# Refining a minibinder against eIF5A

The target was eukaryotic translation initiation factor 5A (eIF5A), and the binder was a helical protein of 65 residues.

Target sequence: MPRKTRASKKPAAAEVGDVINISDDFDLGDSGASKTFPLQCSSLRKGGHVMLKGQPCKIVEMSTSQPGKHGHAKVHIVGMDIFSGKKYEDICPSSHSMSVPHVKREDYQVIGVWDEYVNLLDNKGVSRSDVRLPEGELGKEICTRFEADEEIVVTLMTAMDQEMICGLKKLPK

Starting binder: DRMVRIFAKIYIYYRKKGLIKIYRRILRYIKKRGRDNYMRDIRKFIRRNLDEEFLEFLDKVEKEQ

Predicted complex (target, then binder):
């Protein structure tokens, strides 16, 4: 039952609630699946992921300091936004929780390149036409190899309702 | 996008037959002519090769889309 027959009601203090009543709804990204999970700052590792300043980042540097012998350890985290490539930093007490994004990587066959979009086919035969060709050398290489009739696979990275082609390889035999 | 879904089915069809080069020729042909009449143009391209089995397949795919 993806949707209850009875609309969710606010607590006793409720009043107007429902803007888009008809559906009640909620076929947006709030189906109960979390985009992040909590992890103690002390459990983060270089090469892992963490949310910094609201952005999904790959951790590229970590250091720990202890202000005085009696202070709580502080962890300095430097990360690179996995989509934009911008650098972000934060300092977190080692015992505090931080949000870690769920990052997914899936491979797709390339079956077409139209304008600035790449047509993708998964292993179930489902196609997509809404994925942008990546900028820079990766996008140029995709075009070059596809136009040379090479069978190629791209890796699509997904996190925080964003996605980007981040890898390219030959289709396995 | 309906055209892309149809091209995906065409790709799978020719991949199973070991004839990916035909898929690439169809793709290039339609890319040159544009999308406006792609089903008619695909059929025209294939009739020149007298592939009746593919035309029957394409009829089925078109009805399912």
């Amino acid at each position: 039952m993806p949707r209850k027959t009875r609309a969710s009601k606010k607590p006793a203090a409720a009043e107007v609630g429902d803007v888009i009543n008809i559906s009640d709804d909620f076929d947006l990204g709030d189906s109960g699946a979390s985009k992040t999970f909590p992890l103690q700052c002390s459990s983060l590792r270089k090469g892992g992921h963490v949310m910094l300043k609201g952005q999904p980042c790959k951790i590229v540097e970590m250091s720990t300091s202890q202000p005085g012998k009696h202070g709580h350890a502080k962890v300095h985290i430097v990360g690179m936004d996995i989509f934009s490539g911008k650098k972000y930093e934060d300092i977190c007490p080692s015992s505090h929780s931080m949000s870690v994004p769920h990052v997914k990587r899936e491979d797709y066959q390339v079956i077409g390149v139209w304008d600035e979009y790449v047509n993708l086919l998964d292993n179930k035969g489902v196609s997509r036409s809404d994925v942008r060709l990546p900028e820079g050398e990766l996008g140029k290489e995709i075009c070059t190899r596809f136009e040379a009739d090479e069978e190629i696979v791209v890796t699509l990275m997904t996190a925080m309702d964003q996605e980007m082609i981040c890898g390219l390889k030959k289709l396995p035999k | 996008d309906r055209m892309v879904r149809i091209f995906a089915k065409i790709y799978i069809y020719y991949r199973k037959k070991g004839l990916i080069k035909i898929y690439r020729r169809i793709l290039r042909y339609i890319k040159k002519r544009g999308r406006d009449n792609y089903m008619r143009d695909i059929r025209k391209f294939i009739r020149r090769n007298l592939d009746e089995e593919f035309l029957e397949f394409l009829d089925k795919v078109e009805k399912e889309q």

The site comprised the target's strand residues Gln109, Ile111 to Trp114, Asn119, Leu121, Gly125, Ser127 and Arg128, helical Phe146 and Glu147, and loop residues Ser129, Asp149 to Glu151 and Leu171. The binder met it with its first two helices.

All structures and binding outcomes here were computed, and none was measured. Each trial altered the current lead, initially the starting binder, and was compared with it.

## Trial 1

Binder aspartate 1 was changed to threonine, tyrosine 23 to aspartate, isoleucine 30 to proline and lysine 31 to serine. Asp1 and Ile30 had grazed the target's Ser129 and Trp114, respectively. Tyr23 had packed against Ile111 and hydrogen-bonded to its backbone, while Lys31 had engaged the Val113 backbone, Trp114 and Glu147.

With these substitutions introduced, predicted affinity fell sharply. The variant had no reliable placement and was dropped. Lost side-chain contacts or a proline disrupting helix 2 could each have been responsible.

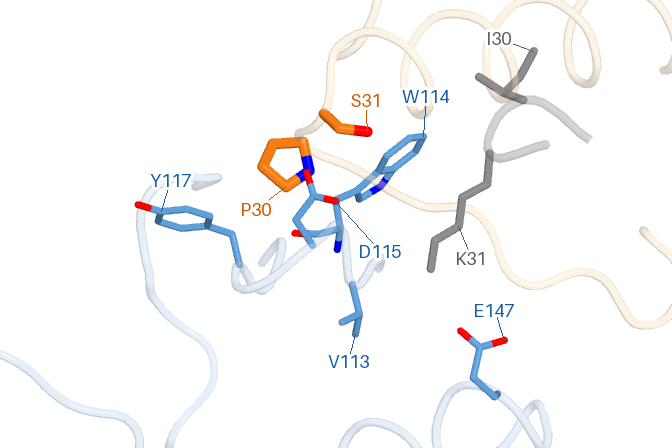
Lysine 31 to serine and isoleucine 30 to proline, overlaid on the lead's pose near Val113, Trp114 and Glu147, with old side chains gray, new ones orange and target residues blue. These views use one predicted model apiece and draw its polar contacts as dashes; some don't hold up in repeat predictions, and the text doesn't count them.

## Trial 2

Tyrosine 11, in binder helix 1, was changed to asparagine. It had hydrogen-bonded to the target's Gln109 and Glu151 and rested against Gln109, Ile111 and Leu121.

With the current lead as the baseline, this substitution greatly lowered predicted affinity. No dependable pose emerged, and Tyr11 stayed. Asparagine can form hydrogen bonds, but probably lacked the reach and the ring needed to cover this hydrophobic patch.

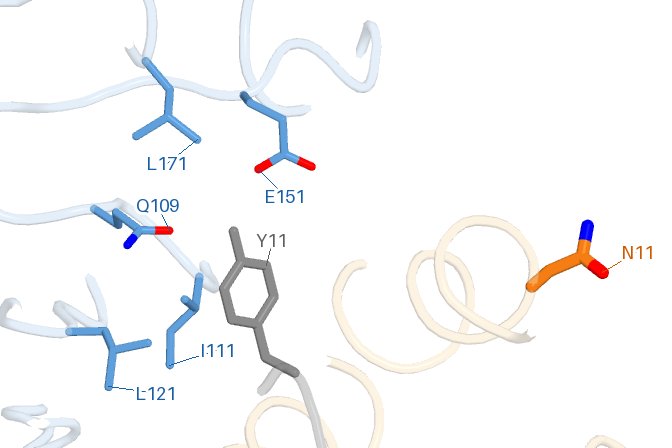
Tyrosine 11 to asparagine, overlaid on the lead's pose near Gln109, Ile111, Leu121 and Glu151.

## Trial 3

Binder arginine 5 became aspartate, leucine 19 glutamate, aspartate 59 glutamate and glutamate 62 leucine. Arg5, in helix 1, had brushed the target's Ser127. The others, in a loop and helix 4, had made no lasting contact.

Our model estimated that the set boosted binding, and it became the current lead. Asp5 hydrogen-bonded to Ser127, the other new residues stayed off the target, and binder Lys31 lost its salt bridge to Glu147. A carboxylate suits a serine hydroxyl, so that bond may have helped, but no substitution was tested alone.

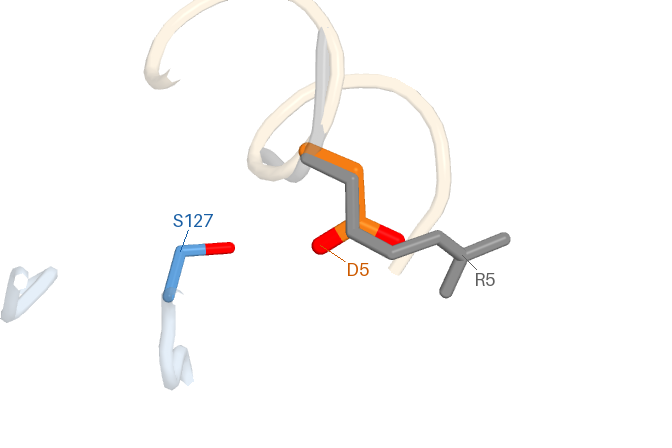
Arginine 5 to aspartate, beside the target's Ser127.

## Trial 4

Arginine 2, in binder helix 1, was changed to alanine. It had no regular partner on the target.

With alanine in place, the computed verdict was essentially no change, so the lead was kept. Ala2 also made no contact. The salt bridge from binder Lys31 to Glu147 returned, suggesting that it alone decided little.

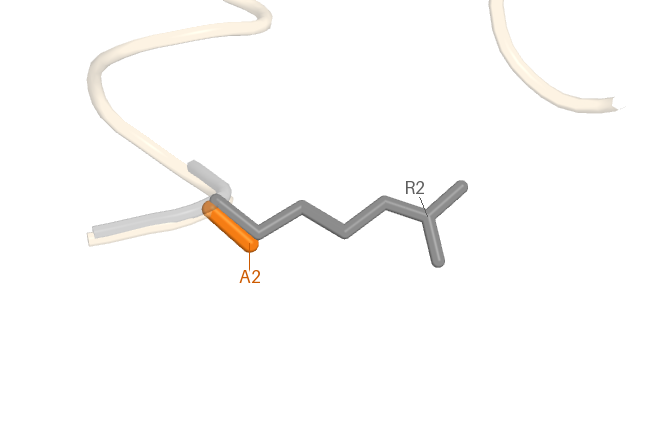
Arginine 2 to alanine, with no target residue close enough to draw.

## Trial 5

Binder tyrosine 11 became tryptophan, arginine 24 lysine, leucine 27 valine and lysine 31 arginine. Tyr11 and Lys31 had occupied the Gln109 and Trp114 patches. Arg24 had packed against the target's Phe146 and Asp149, bonded to the Phe146 and Glu150 backbones, and paired with Asp149 and Glu151. Leu27 had touched Trp114 and Phe146.

Binding was predicted to be much poorer, and the set was discarded. Trp11 kept the packing without the hydrogen bonds, Lys24 bonded to backbone but formed no salt bridges, and Val27 no longer reached Trp114. Arg31 paired with Glu147 but lost the Val113 bond. These conservative changes probably cost too much fine fit in combination.

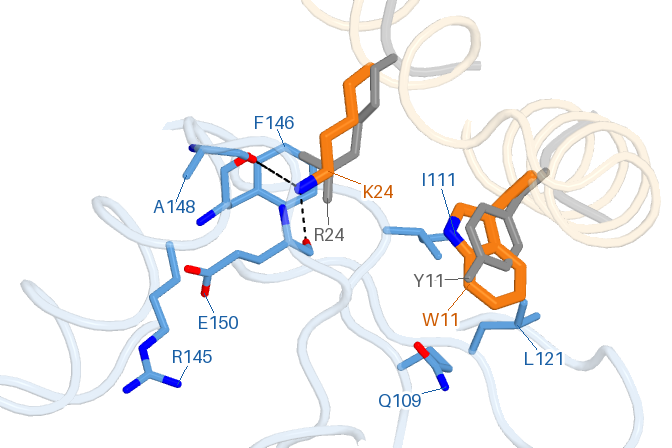
Arginine 24 to lysine and tyrosine 11 to tryptophan, among Gln109, Ile111, Leu121, Phe146 and Glu150.

## Trial 6

Arginine 25, in binder helix 2, was changed to glutamate. It had no persistent contact with the target.

The binder ended up with better predicted binding and became the current lead. Glu25 made no contact either, but binder Phe7 now packed against Trp114, and Lys31 regained Glu147. The effect seemed indirect: an acid among so many arginines and lysines may have eased repulsion within the helix.

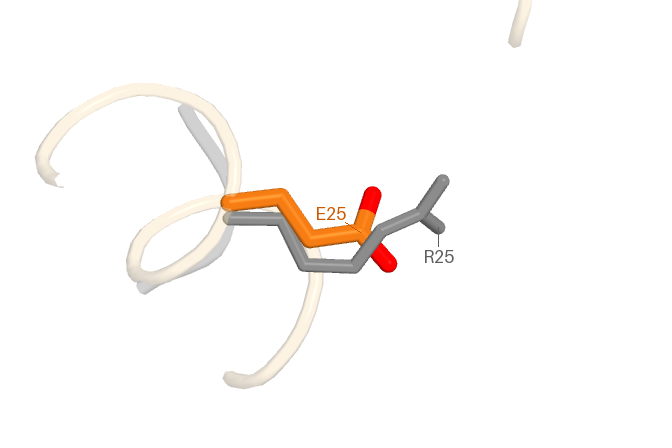
Arginine 25 to glutamate, with no target residue within drawing range.

## Trial 7

Glutamate 52, in binder helix 4, was changed to arginine. It had lain outside the interface.

With arginine introduced, modelled affinity fell, and Glu52 was retained. Arg52 did not engage the target, and binder Phe7 lost its packing against Trp114. Extra positive charge may have unsettled an already basic binder, though the contacts did not establish this.

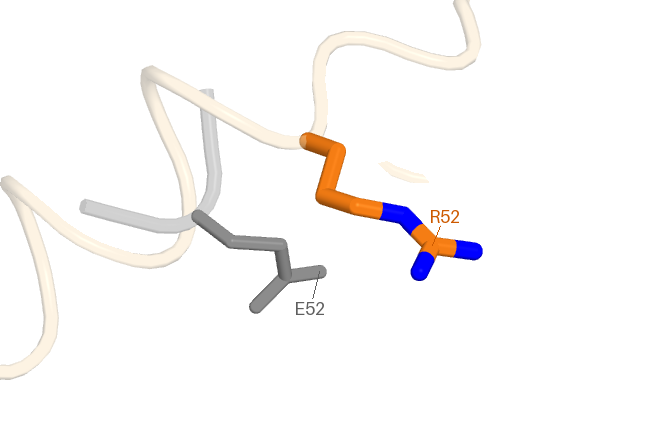
Glutamate 52 to arginine, with no target residue near enough to show.

## Trial 8

Binder aspartate 1 became glycine, aspartate 5 leucine, arginine 24 glutamine and lysine 31 serine. Asp1 had skimmed the target's Ser129, and Asp5 had bonded to Ser127. Arg24 and Lys31 had combined backbone hydrogen bonds with salt bridges to Asp149 and Glu147, respectively.

Relative to the current lead, the set lowered predicted affinity steeply. It gave no trustworthy pose and was set aside. Neutral replacements could not form those salt bridges, nor leucine the Ser127 bond, which together may explain the decline.

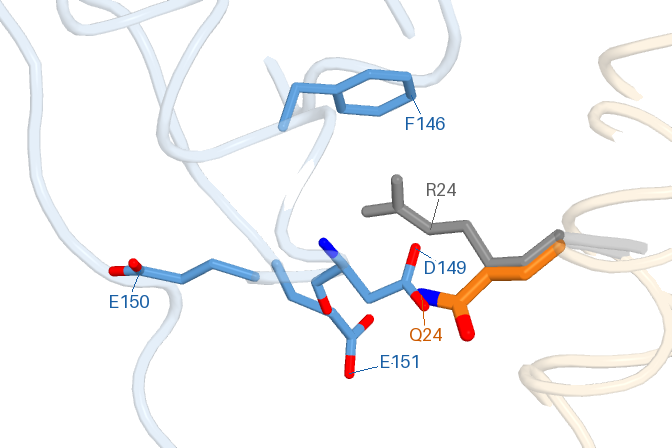
Arginine 24 to glutamine, overlaid on the lead's pose near Phe146, Asp149, Glu150 and Glu151.

## Trial 9

Lysine 16, in binder helix 1, was changed to serine. It had not consistently touched the target.

Our model estimated that binding hardly changed, and the lead stood. Ser16 found no partner, though binder Arg35 now packed against Trp114. Evidently, removing a positive charge was not always enough to help.

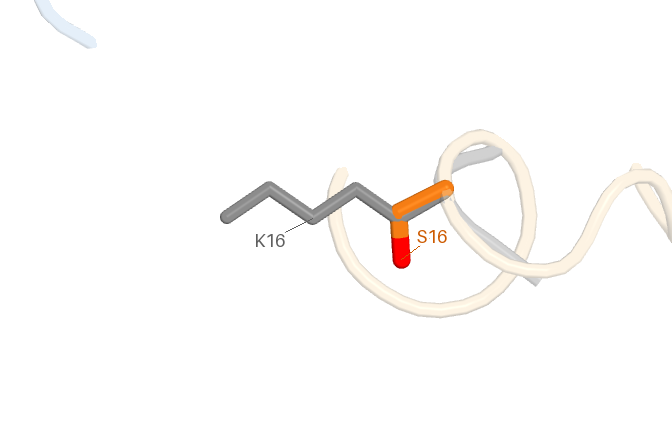
Lysine 16 to serine, with no target residue close enough to draw.

## Trial 10

Aspartate 41, in binder helix 3, was changed to tyrosine. It had made no sustained target contact.

The computed verdict was again no real change, and Asp41 stayed. Tyr41 remained off the interface, where its ring presumably had nothing to contribute.

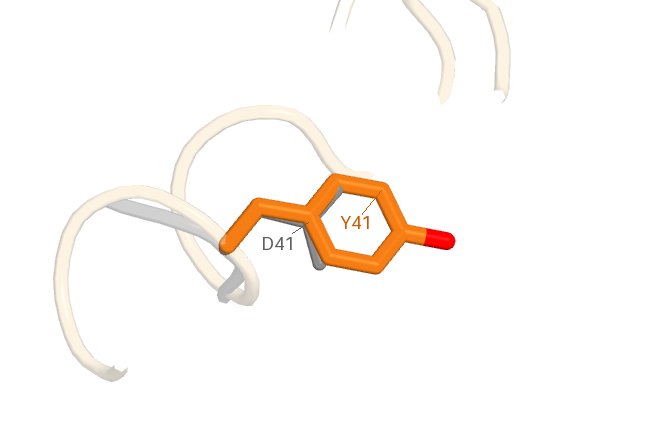
Aspartate 41 to tyrosine, with no target residue within drawing range.

## Trial 11

Binder methionine 3 became tyrosine, tyrosine 11 valine, tyrosine 23 methionine and arginine 24 leucine. Met3 had leaned on the target's Trp114. Both tyrosines had covered Ile111 while making hydrogen bonds, and Arg24 had held the stretch from Phe146 to Glu150.

Binding was expected to be far poorer, so the lead remained. The complex could not be placed with confidence. Nonpolar side chains at 11, 23 and 24 probably sacrificed polar bonds that packing could not replace.

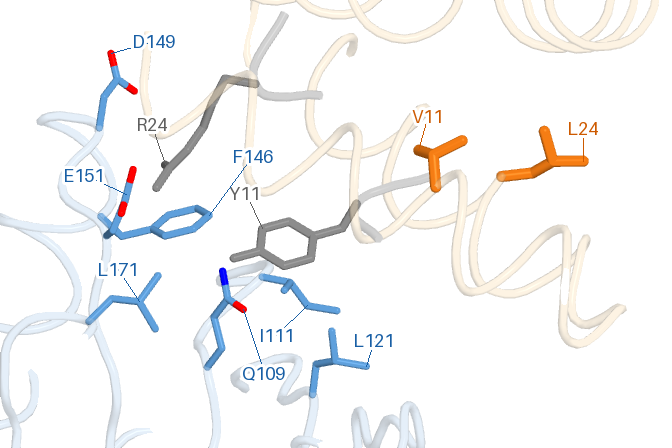
Tyrosine 11 to valine and arginine 24 to leucine, near Gln109, Ile111, Phe146, Asp149 and Glu151.

## Trial 12

Binder valine 4 became isoleucine, aspartate 5 asparagine, isoleucine 12 leucine and tyrosine 23 tryptophan. Val4 had packed against the target's Asn119 and Ser129, and Ile12 against Leu121. Asp5 had bonded to Ser127, and Tyr23 to the Ile111 backbone.

This binder ended up with far worse predicted binding and was not kept. Its pose was uncertain, leaving no contacts to explain the result. Losing the Tyr23 hydroxyl was one possible cause.

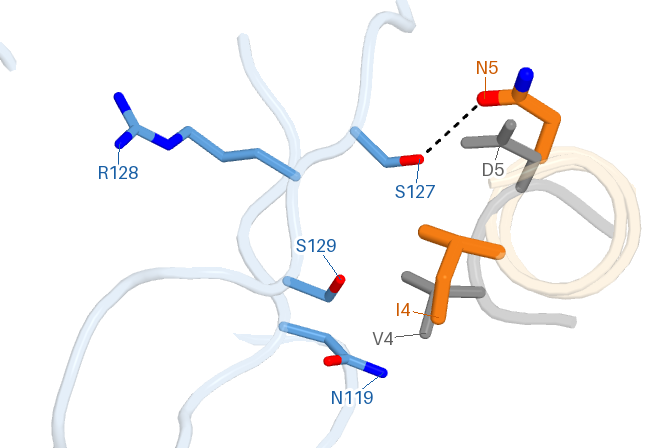
Valine 4 to isoleucine and aspartate 5 to asparagine, beside Asn119, Ser127, Arg128 and Ser129.

## Trial 13

Binder aspartate 5 became glutamate, phenylalanine 7 valine, arginine 15 lysine and tyrosine 23 histidine. Asp5 had bonded to the target's Ser127, Phe7 had packed against Trp114, Arg15 had paired with Glu151, and Tyr23 had engaged Ile111.

With these substitutions, predicted affinity dropped heavily, and the lead was unchanged. No convincing pose was found. Charges were largely preserved, so altered reach and smaller side chains at 7 and 23 were plausible causes.

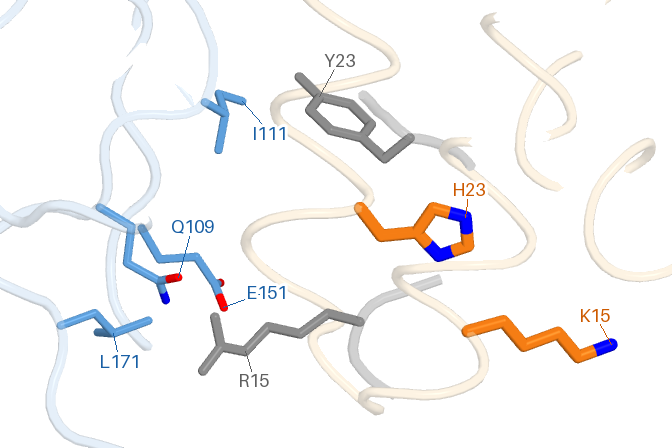
Arginine 15 to lysine and tyrosine 23 to histidine, overlaid on the lead's pose near Gln109, Ile111 and Glu151.

## Trial 14

Binder isoleucine 12 became tryptophan, arginine 24 methionine, leucine 27 methionine and lysine 31 glycine. Ile12 had touched the target's Leu121, and Leu27 had spanned Trp114 and Phe146. Arg24 and Lys31 had supplied backbone bonds and salt bridges.

Against the current lead, the set greatly lowered computed affinity and was dropped. Trp12 reached Gly125 as well as Leu121, but Met24 offered only packing, and Met27 and Gly31 made just glancing contacts. Binder Tyr11 and Arg15 also lost their bonds to Glu151. New packing from binder Ile20 and Arg35 apparently could not compensate.

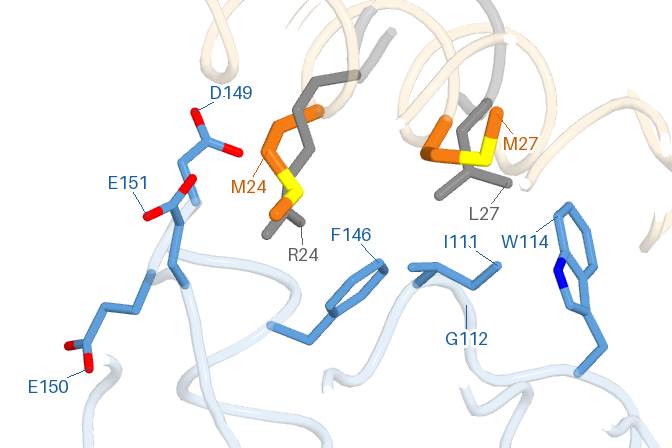
Arginine 24 to methionine and leucine 27 to methionine, near Ile111, Trp114, Phe146 and Asp149.

## Trial 15

Binder valine 4 became tyrosine, tyrosine 11 tryptophan, tyrosine 23 isoleucine and isoleucine 30 leucine. Val4 had sat against the target's Asn119 and Ser129, the tyrosines had hydrogen-bonded around Ile111, and Ile30 had grazed Trp114.

Our model estimated that the set severely diminished binding, so it was discarded. Its placement was unreliable. Removing both tyrosine hydroxyls, or crowding position 4, may have been responsible.

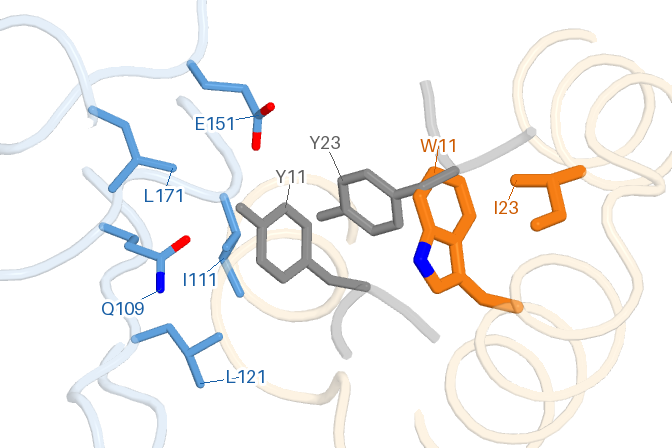
Tyrosine 11 to tryptophan and tyrosine 23 to isoleucine, overlaid on the lead's pose near Gln109, Ile111, Leu121 and Glu151.

## Trial 16

Binder valine 4 became glutamate, isoleucine 12 tryptophan, leucine 27 phenylalanine and lysine 31 histidine. Val4 had packed against the target's Asn119 and Ser129, Ile12 against Leu121, and Leu27 against Trp114 and Phe146. Lys31 had linked Val113, Trp114 and Glu147.

The predicted verdict was a large impairment, and the lead held. Glu4 kept its neighbours, while Trp12 added Gly125 and Phe27 added Gly112. However, His31 retained only Trp114, and binder Arg15 lost Glu151. Added bulk seemed a poor exchange for those polar bonds.

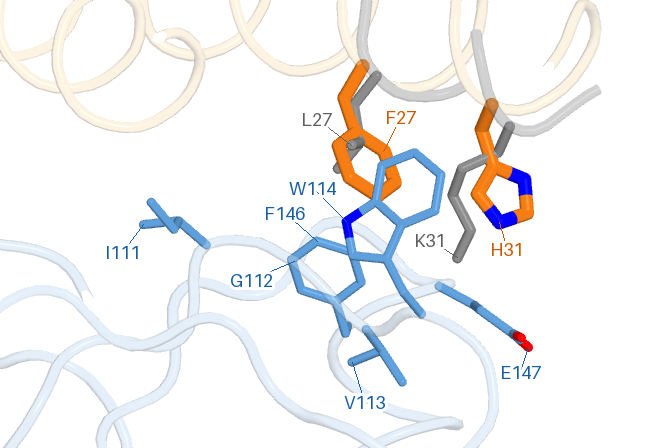
Leucine 27 to phenylalanine and lysine 31 to histidine, near Gly112, Val113, Trp114, Phe146 and Glu147.

## The final design

The best design came from trial 6 and had a confidently modelled interface and better predicted binding than the start. It carried arginine 5 to aspartate, leucine 19 to glutamate, arginine 25 to glutamate, aspartate 59 to glutamate and glutamate 62 to leucine.

Final binder: DRMVDIFAKIYIYYRKKGEIKIYREILRYIKKRGRDNYMRDIRKFIRRNLDEEFLEFLEKVLKEQ

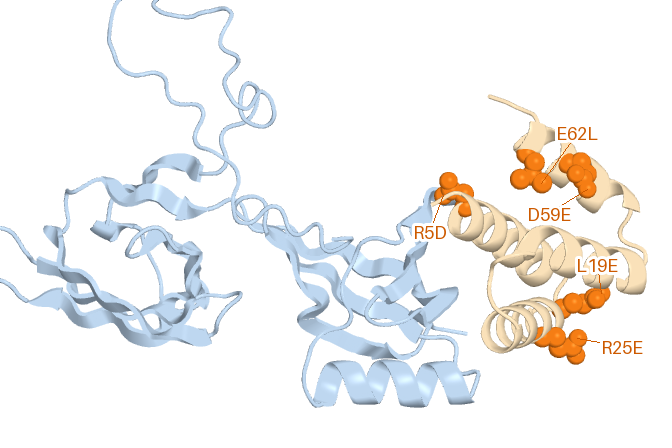
The final complex, with the target pale blue, the binder pale orange and side chains that differ from the start as orange spheres.

## What this target wants

The predictions favor binder side chains that both pack and hydrogen-bond. Tyr11, covering the target's Ile111 and Leu121 while bonding to Gln109 and Glu151, had the most direct support. Evidence for other interface positions came from grouped substitutions. It favors tyrosine at 23 for the Ile111 backbone, and long basic residues facing the target's acids: Arg15 for Glu151, Arg24 for Asp149 and nearby backbone, and Lys31 for Glu147 and the Val113 backbone. Arg28 also paired with Asp149 but was never varied.

The modelled interface placed binder Met3, Phe7 and Leu27 around Trp114, compact Val4 against Asn119 and Ser129, Ile12 on Leu121, and Asp5 beside Ser127.

The predictions argue against trading polar bonds for bulk, or changing several interface residues together, even conservatively. Away from the interface they favor glutamate over arginine at 25 and 52, while the substitutions at 2, 16 and 41 made little difference.